# Reading an antibody interface with FlgN

The target is flagellar protein FlgN from Actinomycetes: MSDDLTTLAGVESRLRQLVTDLTLAQQALAKTRDDEVRAKHVYEASRRAALLSEDCPKVARGMVTTADRDAWVDEQVKRECWLYELAEVKREAAQDHLRVLRDQAMIVMSLGKSVQAAFQMSGAA

The starting antibody Fv, numbered sequentially along each chain: VH: EVQLVESGGGLVQPGGSLRLSCAASGFTLSKYYMNWVRQAPGKGLEWVSWILVAVGPPYYADSVKGRFTISRDNAKNSLSLQMNSLRDEDTAVYYCARNLEPLKNYGMAVWGQGTTVTVSS VL: DIQMTQSPSSVSASVGDRVTITCRASQGVMNYLAWYQQKPGKAPKFLIYAISNLASGVPSRFSGSGSGTDFTLTISSLQPEDFATYYCLQSLDLASTFGGGTKVEIK

Co-folded model of the target and the binder:
Amino acid sequence: MSDDLTTLAGVESRLRQLVTDLTLAQQALAKTRDDEVRAKHVYEASRRAALLSEDCPKVARGMVTTADRDAWVDEQVKRECWLYELAEVKREAAQDHLRVLRDQAMIVMSLGKSVQAAFQMSGAA
Amino acid sequence: EVQLVESGGGLVQPGGSLRLSCAASGFTLSKYYMNWVRQAPGKGLEWVSWILVAVGPPYYADSVKGRFTISRDNAKNSLSLQMNSLRDEDTAVYYCARNLEPLKNYGMAVWGQGTTVTVSS
Amino acid sequence: DIQMTQSPSSVSASVGDRVTITCRASQGVMNYLAWYQQKPGKAPKFLIYAISNLASGVPSRFSGSGSGTDFTLTISSLQPEDFATYYCLQSLDLASTFGGGTKVEIK
């Protein structure tokens, strides 16, 4: 960061940049939420398609357990599962980034109050 | 024998609409990822859209979102691409393509011969 | 979207030459990497899937290798019918992405 946070001008410049960064971070978060919902839809629908497939093992006492069937289904849709899990992690990362930017904005505002107080005591302009 | 045959290409003015069709034979279309892929003159391949019958809404390339709609007709075993608000950059050969396997996405194994769309004043 | 970068964009070669084409992904694509061959005026032909599996009817002189983000198509002894443009495809993501293509030309 090149802004001088010991001056009112530097604080104001940093806050203007943070407004831009927050706007971009909110747009990125919205995109990751949309991607996550889409990936969830594809995963859930693909899982249903695998369960309804003629090739899906039929549960039968002493032969095929529900665990055996579910393992087969999970293998059929492992790509879709991976994509959904990845989309969730990306959305979480976007949320965390937005939170960090909000925290930085609060810190810079607090520093601005201290700088303003110092100017008032010194009478400097 | 597995075959895909595209139709519906032609000349259209910018802002116009066109509907492409893809007739499938030798397999049940609804069991597979079905794709549209296009190729502008002298350019590379660009994926446009897919639909998987077993899953919900189709997916689109950003360049065509909101303008193109992929759909299927199970009774006719056919795929369609409704193209609205056409632009000069939509000029291409459009291919219909089927994935290799119903639930696994290892690529588009079966291709039609393509249908040409020209968007020109 | 996952970006796919192919190199070289073109190669001049003689019959019998060994030709190597590379494809780099902007992020890992697991084994969802395919290769296509396309001749002028024709639809693409499915060549290789899952990095290294030959599609039905593809001659054994074609091979694929790689992992992570770096992938290679090799033609061990170029034949006259192999002069074409070759594309890689990633199909891991919801949006599939082709590479820019590599044109293999007769010297």
């Amino acid at each position: 960061m090149s802004d001088d946070l010991t001056t009112l001008a530097g604080v104001e410049s940093r806050l203007r940049q943070l407004v831009t960064d927050l706007t971009l971070a909110q747009q990125a978060l919205a995109k990751t939420r949309d991607d996550e919902v889409r990936a969830k839809h594809v995963y859930e629908a693909s899982r249903r398609a695998a369960l309804l497939s003629e090739d899906c093992p039929k549960v039968a006492r002493g032969m095929v357990t529900t665990a055996d069937r579910d393992a087969w289904v999970d293998e059929q849709v492992k790509r879709e599962c991976w994509l959904y899990e990845l989309a969730e992690v990306k959305r979480e990362a976007a949320q965390d980034h937005l939170r960090v930017l909000r925290d930085q904005a609060m810190i810079v505002m607090s520093l601005g109050k201290s700088v303003q107080a110092a100017f008032q005591m010194s009478g400097a302009a | 024998e597995v075959q895909l045959v595209e139709s519906g290409g032609g000349l259209v003015q910018p802002g116009g609409s066109l509907r492409l069709s893809c007739a499938a034979s030798g397999f049940t279309l609804s069991k597979y990822y079905m794709n549209w892929v296009r190729q502008a003159p002298g350019k590379g391949l660009e994926w446009v859209s897919w639909i998987l019958v077993a899953v919900g809404p189709p997916y689109y390339a950003d360049s065509v979102k909101g303008r193109f709609t992929i759909s299927r007709d199970n009774a006719k075993n056919s795929l369609s691409l409704q193209m609205n608000s056409l632009r000069d950059e939509d000029t291409a050969v459009y291919y219909c393509a089927r994935n290799l396997e119903p639930l696994k996405n290892y690529g588009m194994a079966v291709w039609g011969q393509g249908t040409t769309v020209t968007v020109s004043s | 979207d996952i970006q796919m970068t192919q190199s070289p964009s073109s190669v001049s070669a003689s019959v019998g030459d060994r030709v190597t084409i590379t494809c780099r992904a902007s992020q890992g694509v697991m084994n969802y990497l395919a290769w296509y061959q396309q001749k002028p005026g024709k639809a693409p032909k499915f060549l290789i899937y899952a990095i290294s599996n030959l599609a039905s009817g593809v001659p054994s002189r074609f091979s694929g290798s790689g992992s992570g983000t770096d992938f290679t198509l090799t033609i061990s002894s170029l034949q006259p019918e192999d002069f074409a443009t070759y594309y890689c495809l990633q199909s891991l993501d919801l949006a599939s992405t082709f590479g820019g293509g590599t044109k293999v030309e007769i010297k």

All structures and binding effects described here are predicted by computation, and none has been measured.

## 1. Heavy K104I/light L94Y

Heavy K104 grazes target Q76, while light L94 lies at the edge of target R38, R79 and L83. What happens when they become isoleucine and tyrosine?

Prediction: The variant scores below the starting design, which remains the parent sequence. No reliable binding pose emerges, so contacts cannot show whether the lost charge or the added ring is responsible.

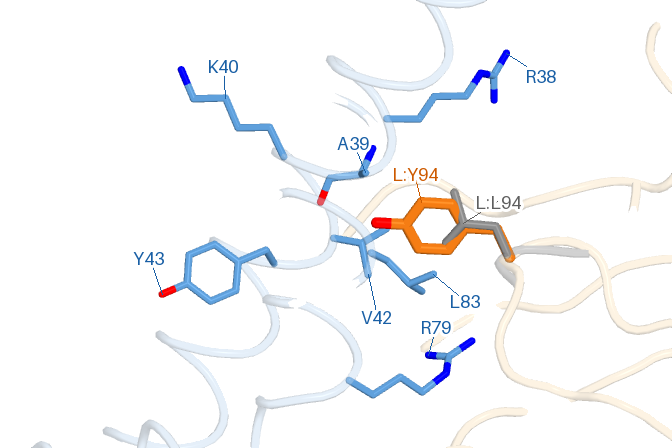
Light L94Y near target R38, V42, R79 and L83, with the old side chain gray, the new one orange and target residues blue. These views use one predicted model apiece and draw its polar contacts as dashes; the discussion ignores those that don't recur across predictions.

## 2. Heavy V53A/K104T

Heavy V53, in CDR-H2, has no consistent contact with FlgN, and heavy K104, in CDR-H3, only brushes target Q76. How does shortening both affect the design?

Prediction: The pair is expected to hurt, and the antibody cannot be placed with confidence. This variant and the previous one both remove the lysine, hinting that its length or charge matters.

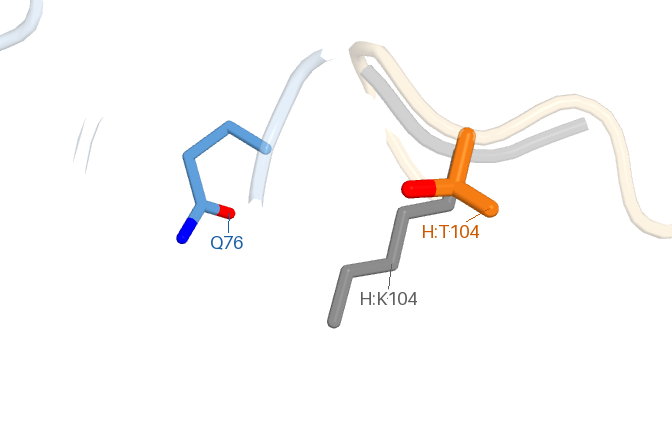
Heavy K104T beside target Q76.

## 3. Heavy Y59T/L103T

Heavy Y59 rests against target R38, and heavy L103 against target A49. What does a small, polar threonine do at each position?

Prediction: The modelled interface deteriorates, leaving no dependable pose. Threonine may be too short to replace either the ring along the arginine or the leucine over the alanine.

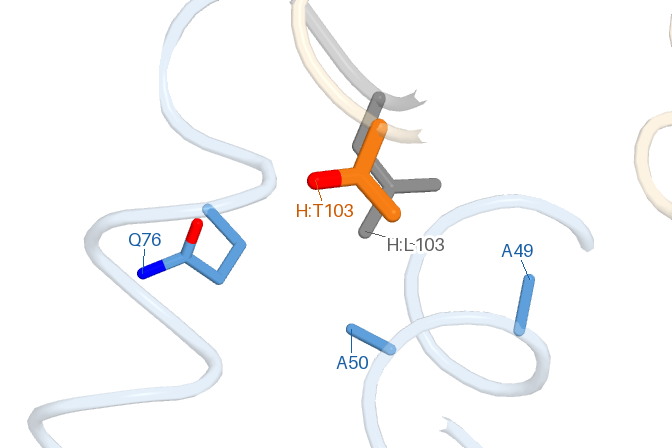
Heavy L103T with target A49, A50 and Q76.

## 4. Heavy L103E/light S91E

Heavy L103 covers target A49, while light S91, in CDR-L3, makes a backbone hydrogen bond to target R79. How does glutamate fare at both sites?

Prediction: This variant scores below the parent sequence, and its placement is uncertain. An acid near R79 might look attractive, but a charge against alanine's methyl group is probably costly, and light position 91 may have little room.

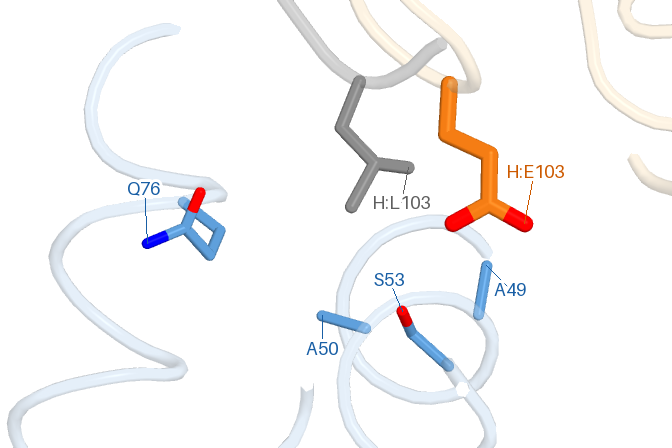
Heavy L103E with target A49, A50, S53 and Q76.

## 5. Heavy Y33V/light S91D

Heavy Y33, in CDR-H1, lightly touches target R79 and E80, and light S91 bonds to the same arginine. What follows from substituting valine and aspartate?

Prediction: These substitutions are expected to hurt. With no trustworthy pose, the cause is open: valine lacks tyrosine's reach and hydroxyl, while aspartate may disturb the light-chain loop.

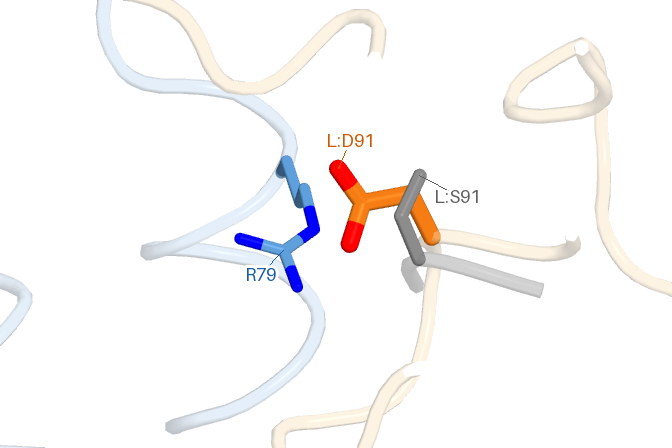
Light S91D beside target R79.

## 6. Heavy L103F/light D93G

Heavy L103 sits against target A49, and light D93 forms a backbone hydrogen bond to target R79. What if the first becomes aromatic and the second loses its side chain?

Prediction: The result scores below the parent sequence, without a settled binding geometry. The ring may fit poorly, or glycine may loosen CDR-L3.

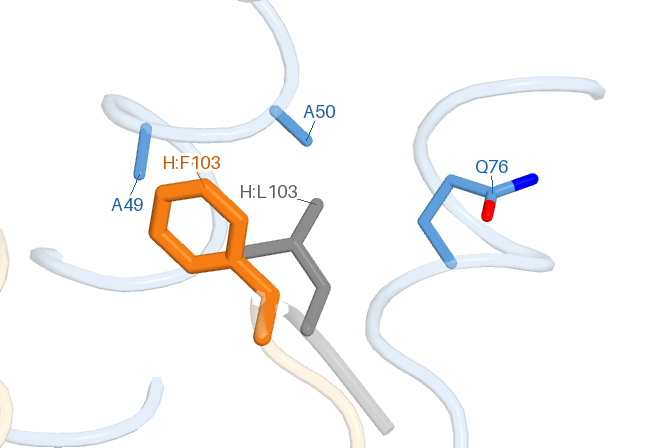
Heavy L103F with target A49, A50 and Q76.

## 7. Light S91G/D93T

Light S91 and D93 both hold target R79 through backbone hydrogen bonds. How do glycine and threonine compare in their places?

Prediction: The variant scores about level with the parent sequence, which is kept. Light G91 retains its bond, whereas light T93 only skims target R79 and L83. Elsewhere, heavy Y33 gains a hydrogen bond to target S46, and heavy P57 and L103 meet target H41 and Q76, respectively. These gains may offset the lost bond.

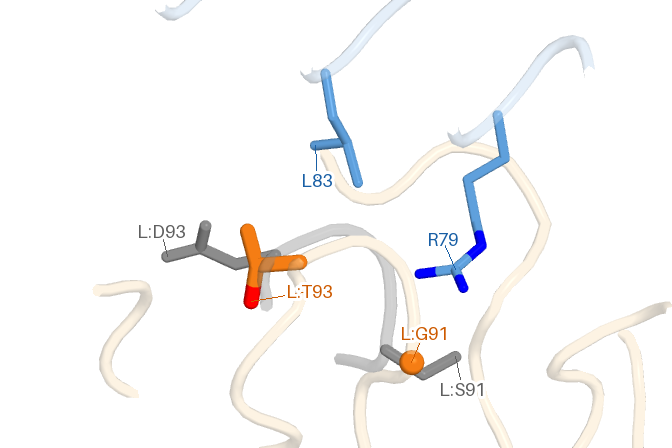
Light S91G/D93T with target R79 and L83.

## 8. Heavy L103F/light S91R

Phenylalanine again replaces heavy L103 over target A49, now with arginine replacing light S91, a backbone partner of target R79. Where does this combination rank?

Prediction: It scores below the parent sequence and yields no convincing pose. A bulky positive residue could crowd or repel R79, although the phenylalanine is also a suspect.

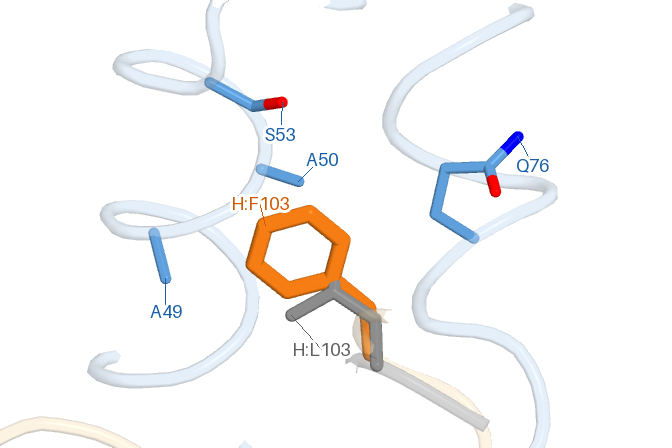
Heavy L103F with target A49, A50, S53 and Q76.

## 9. Heavy P58T/light S91T

Heavy P58, in CDR-H2, makes only glancing contact with target R38, and light S91 has its backbone bond to target R79. What does threonine bring to each?

Prediction: The modelled interface improves greatly, and this variant becomes the parent sequence. Light T91 keeps the bond, while heavy T58 has no lasting target contact. The gains appear elsewhere: heavy Y33 hydrogen-bonds to target E80, heavy L52 meets target S46, and heavy P57 meets target A45.

Removing the proline may let CDR-H2 settle against the target helix, and a small branched residue may steady CDR-L3. Neither substitution is tested alone, so the credit cannot be divided.

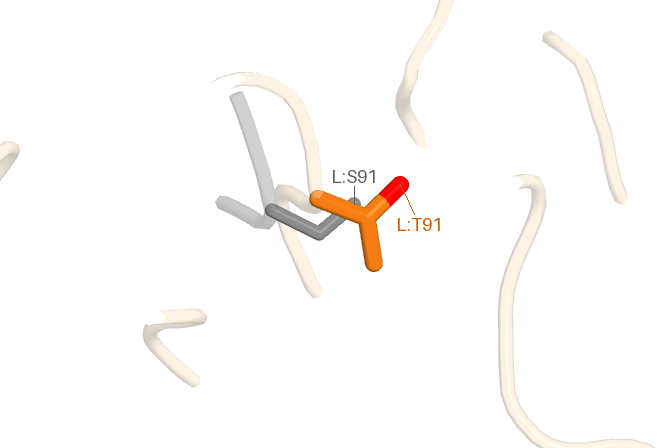
A close-up of light S91T.

## 10. Light L92S/D93Y

Light L92 leans on target W82, and both it and light D93 make backbone hydrogen bonds to target R79. What happens when the bulk moves from position 92 to 93?

Prediction: The variant scores far below the new parent sequence. The backbone bonds survive and light Y93 reaches target W82 and L83, but light S92 gives up W82. Light L94 trades target L83 for A39, and heavy K104 loses its packing against target Q76. The new ring apparently cannot make up for the disrupted packing.

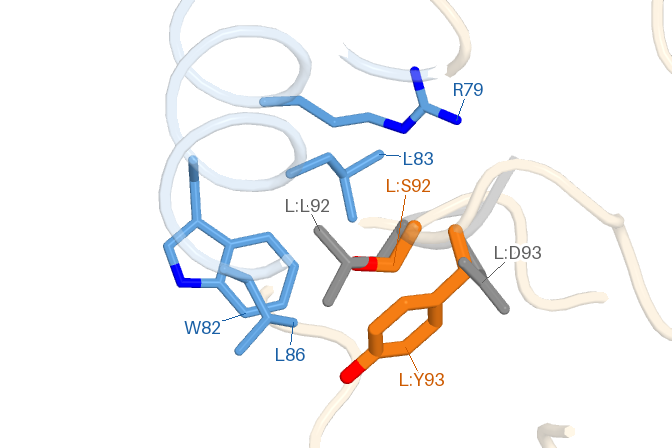
Light L92S/D93Y with target R79, W82, L83 and L86.

## 11. Light Y32W/D93E

Light Y32, in CDR-L1, lies against target R79, the backbone partner of light D93. What is the effect of a larger ring and a longer acid?

Prediction: The modelled interface is about as good as before, and the parent sequence stays. Both new residues preserve the R79 contacts, and heavy L103 picks up target Q76. Keeping the aromatic and acidic character probably explains the tolerance.

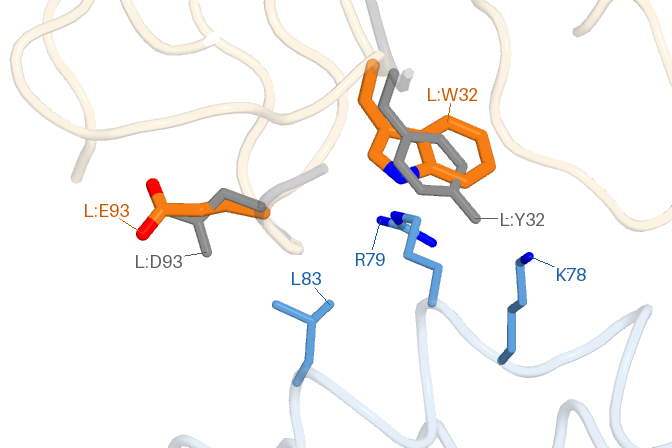
Light Y32W/D93E with target K78, R79 and L83.

## 12. Heavy P57L/Y59R

Heavy P57 nestles against target V42 and A45, and heavy Y59 lines target R38. How do leucine and arginine suit this stretch of helix?

Prediction: Together they are expected to hurt badly, and no clear pose is found. Arginine would face another positive charge at R38, and leucine might be too long for position 57.

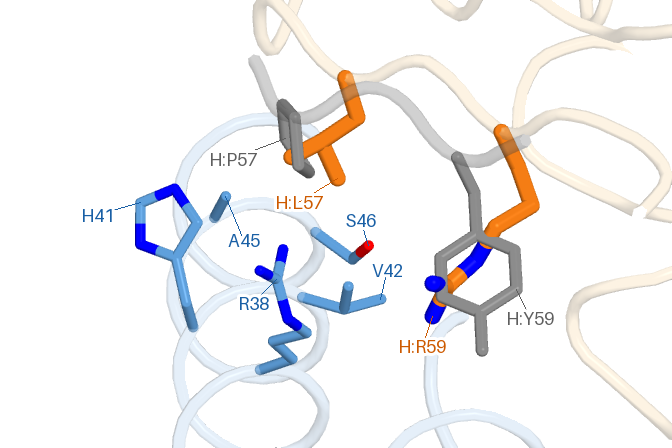
Heavy P57L/Y59R with target R38, H41, V42 and A45.

## 13. Light M30Y/Y32Q

Light M30 contacts target W82, and light Y32 flanks target R79. What if CDR-L1 gains a ring at the first site and swaps one for an amide at the second?

Prediction: The modelled interface deteriorates sharply, and the antibody's position is unresolved. Glutamine offers R79 no aromatic face, which is a plausible cause, but tyrosine may also fit W82 less well than flexible methionine.

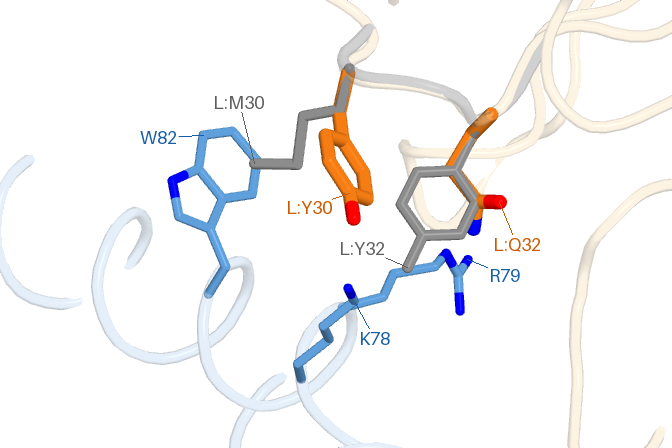
Light M30Y/Y32Q with target K78, R79 and W82.

## 14. Heavy L103T/light D93S

In the current parent sequence, heavy L103 spans target A49 and A50, while light D93 still bonds to target R79. How do small hydroxyl-bearing residues perform here?

Prediction: The variant scores far below the parent sequence, with no reliable contacts to inspect. Light position 93 loses its acid in variant 7 without a net penalty, so suspicion leans toward the missing leucine.

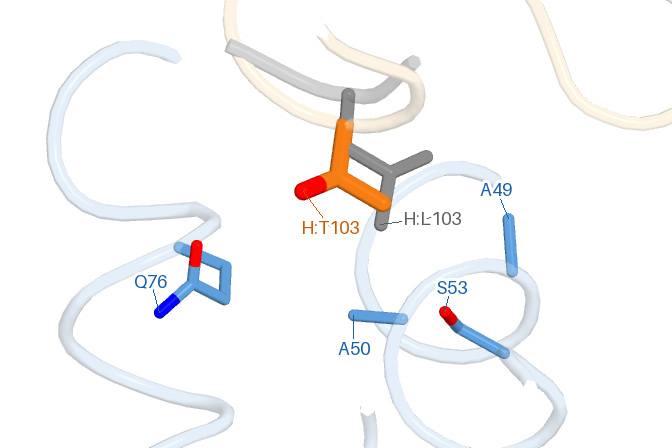
Heavy L103T with target A49, A50, S53 and Q76.

## 15. Light Y32D/L92Q

Light Y32 presses against target R79, and light L92 bonds to that arginine while touching target W82. What comes of offering an acid and an amide instead?

Prediction: This pair is expected to hurt severely, and the complex has no well-defined arrangement. Any attraction between aspartate and R79 seems insufficient to replace the aromatic and nonpolar surfaces.

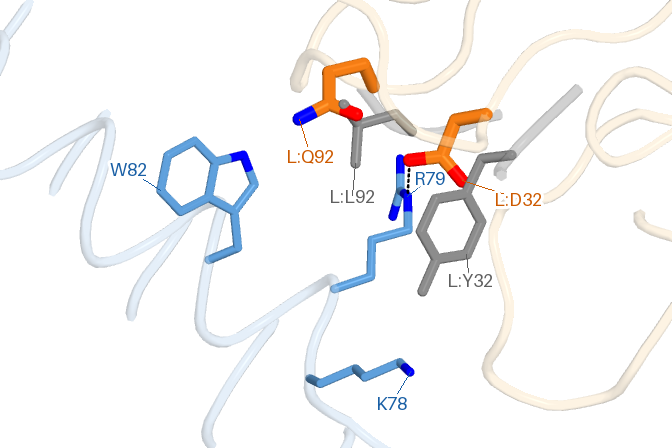
Light Y32D/L92Q with target K78, R79 and W82.

## 16. Heavy L103I/K104E

Heavy L103 covers target A49 and A50, and heavy K104 lies along target Q76. What happens when the first changes its branching and the second reverses its charge?

Prediction: The variant scores far below the parent sequence and cannot be positioned reliably. Glutamate may be repelled by nearby target E75, though isoleucine's shape could contribute.

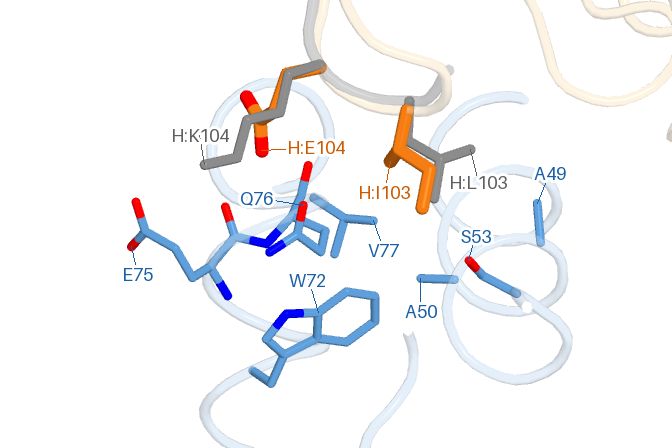
Heavy L103I/K104E with target A49, A50, E75 and Q76.

## 17. Heavy P57V/K104R

Heavy P57 touches target V42 and A45, and heavy K104 touches target Q76. How does the design respond to valine and arginine?

Prediction: The pair is expected to help, and it is carried into the parent sequence. Heavy V57 keeps proline's contacts, while heavy R104 stays against Q76 and adds a salt bridge to target E75. Heavy V55 also gains contact with target A49, and heavy L103 with Q76. Arginine's reach is a likely contributor, but valine may also help by relaxing CDR-H2.

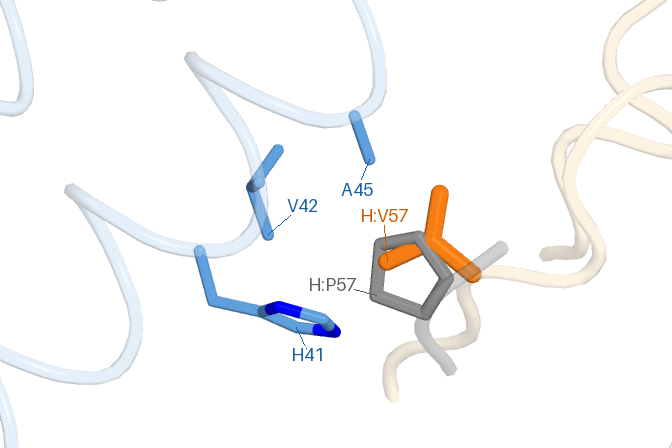
Heavy P57V with target H41, V42 and A45.

## What FlgN asks of a binder

The best design is variant 17, carrying heavy P57V/P58T/K104R and light S91T. It scores far above the start, and its interface is predicted with moderate confidence.

Its sequence is: VH: EVQLVESGGGLVQPGGSLRLSCAASGFTLSKYYMNWVRQAPGKGLEWVSWILVAVGVTYYADSVKGRFTISRDNAKNSLSLQMNSLRDEDTAVYYCARNLEPLRNYGMAVWGQGTTVTVSS VL: DIQMTQSPSSVSASVGDRVTITCRASQGVMNYLAWYQQKPGKAPKFLIYAISNLASGVPSRFSGSGSGTDFTLTISSLQPEDFATYYCLQTLDLASTFGGGTKVEIK

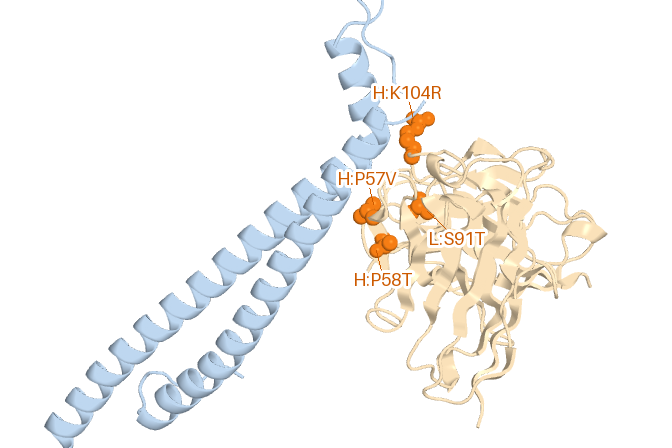
The final complex, with FlgN pale blue, the antibody pale orange and side chains that differ from the start as orange spheres.

Because substitutions always come in pairs here, preferences at single positions are inferences. Around target R79 and W82, the predictions favor backbone hydrogen bonds from light positions 91 to 93, an aromatic ring at light 32, and nonpolar side chains such as light M30 and L92. Light 91 appears to suit a small neutral residue, with threonine in the best design. Light 93 tolerates glutamate or threonine in the combinations tried.

Along the target helix from R38 to A50, they favor tyrosine at heavy 59, a compact nonpolar residue at heavy 57 and leucine at heavy 103, possibly aided by threonine in place of proline at heavy 58. Polar contacts complete the modelled site: heavy Y33 bonds to target S46 and E80, heavy K31 pairs with target D55, and a long positive side chain at heavy 104 reaches target E75.

The predictions argue against charge at light 91, polar replacements at light 32 or 92, arginine facing target R38, and loss of the positive charge at heavy 104. Every variant that replaces heavy L103 scores below its parent sequence, so that leucine is best left in place.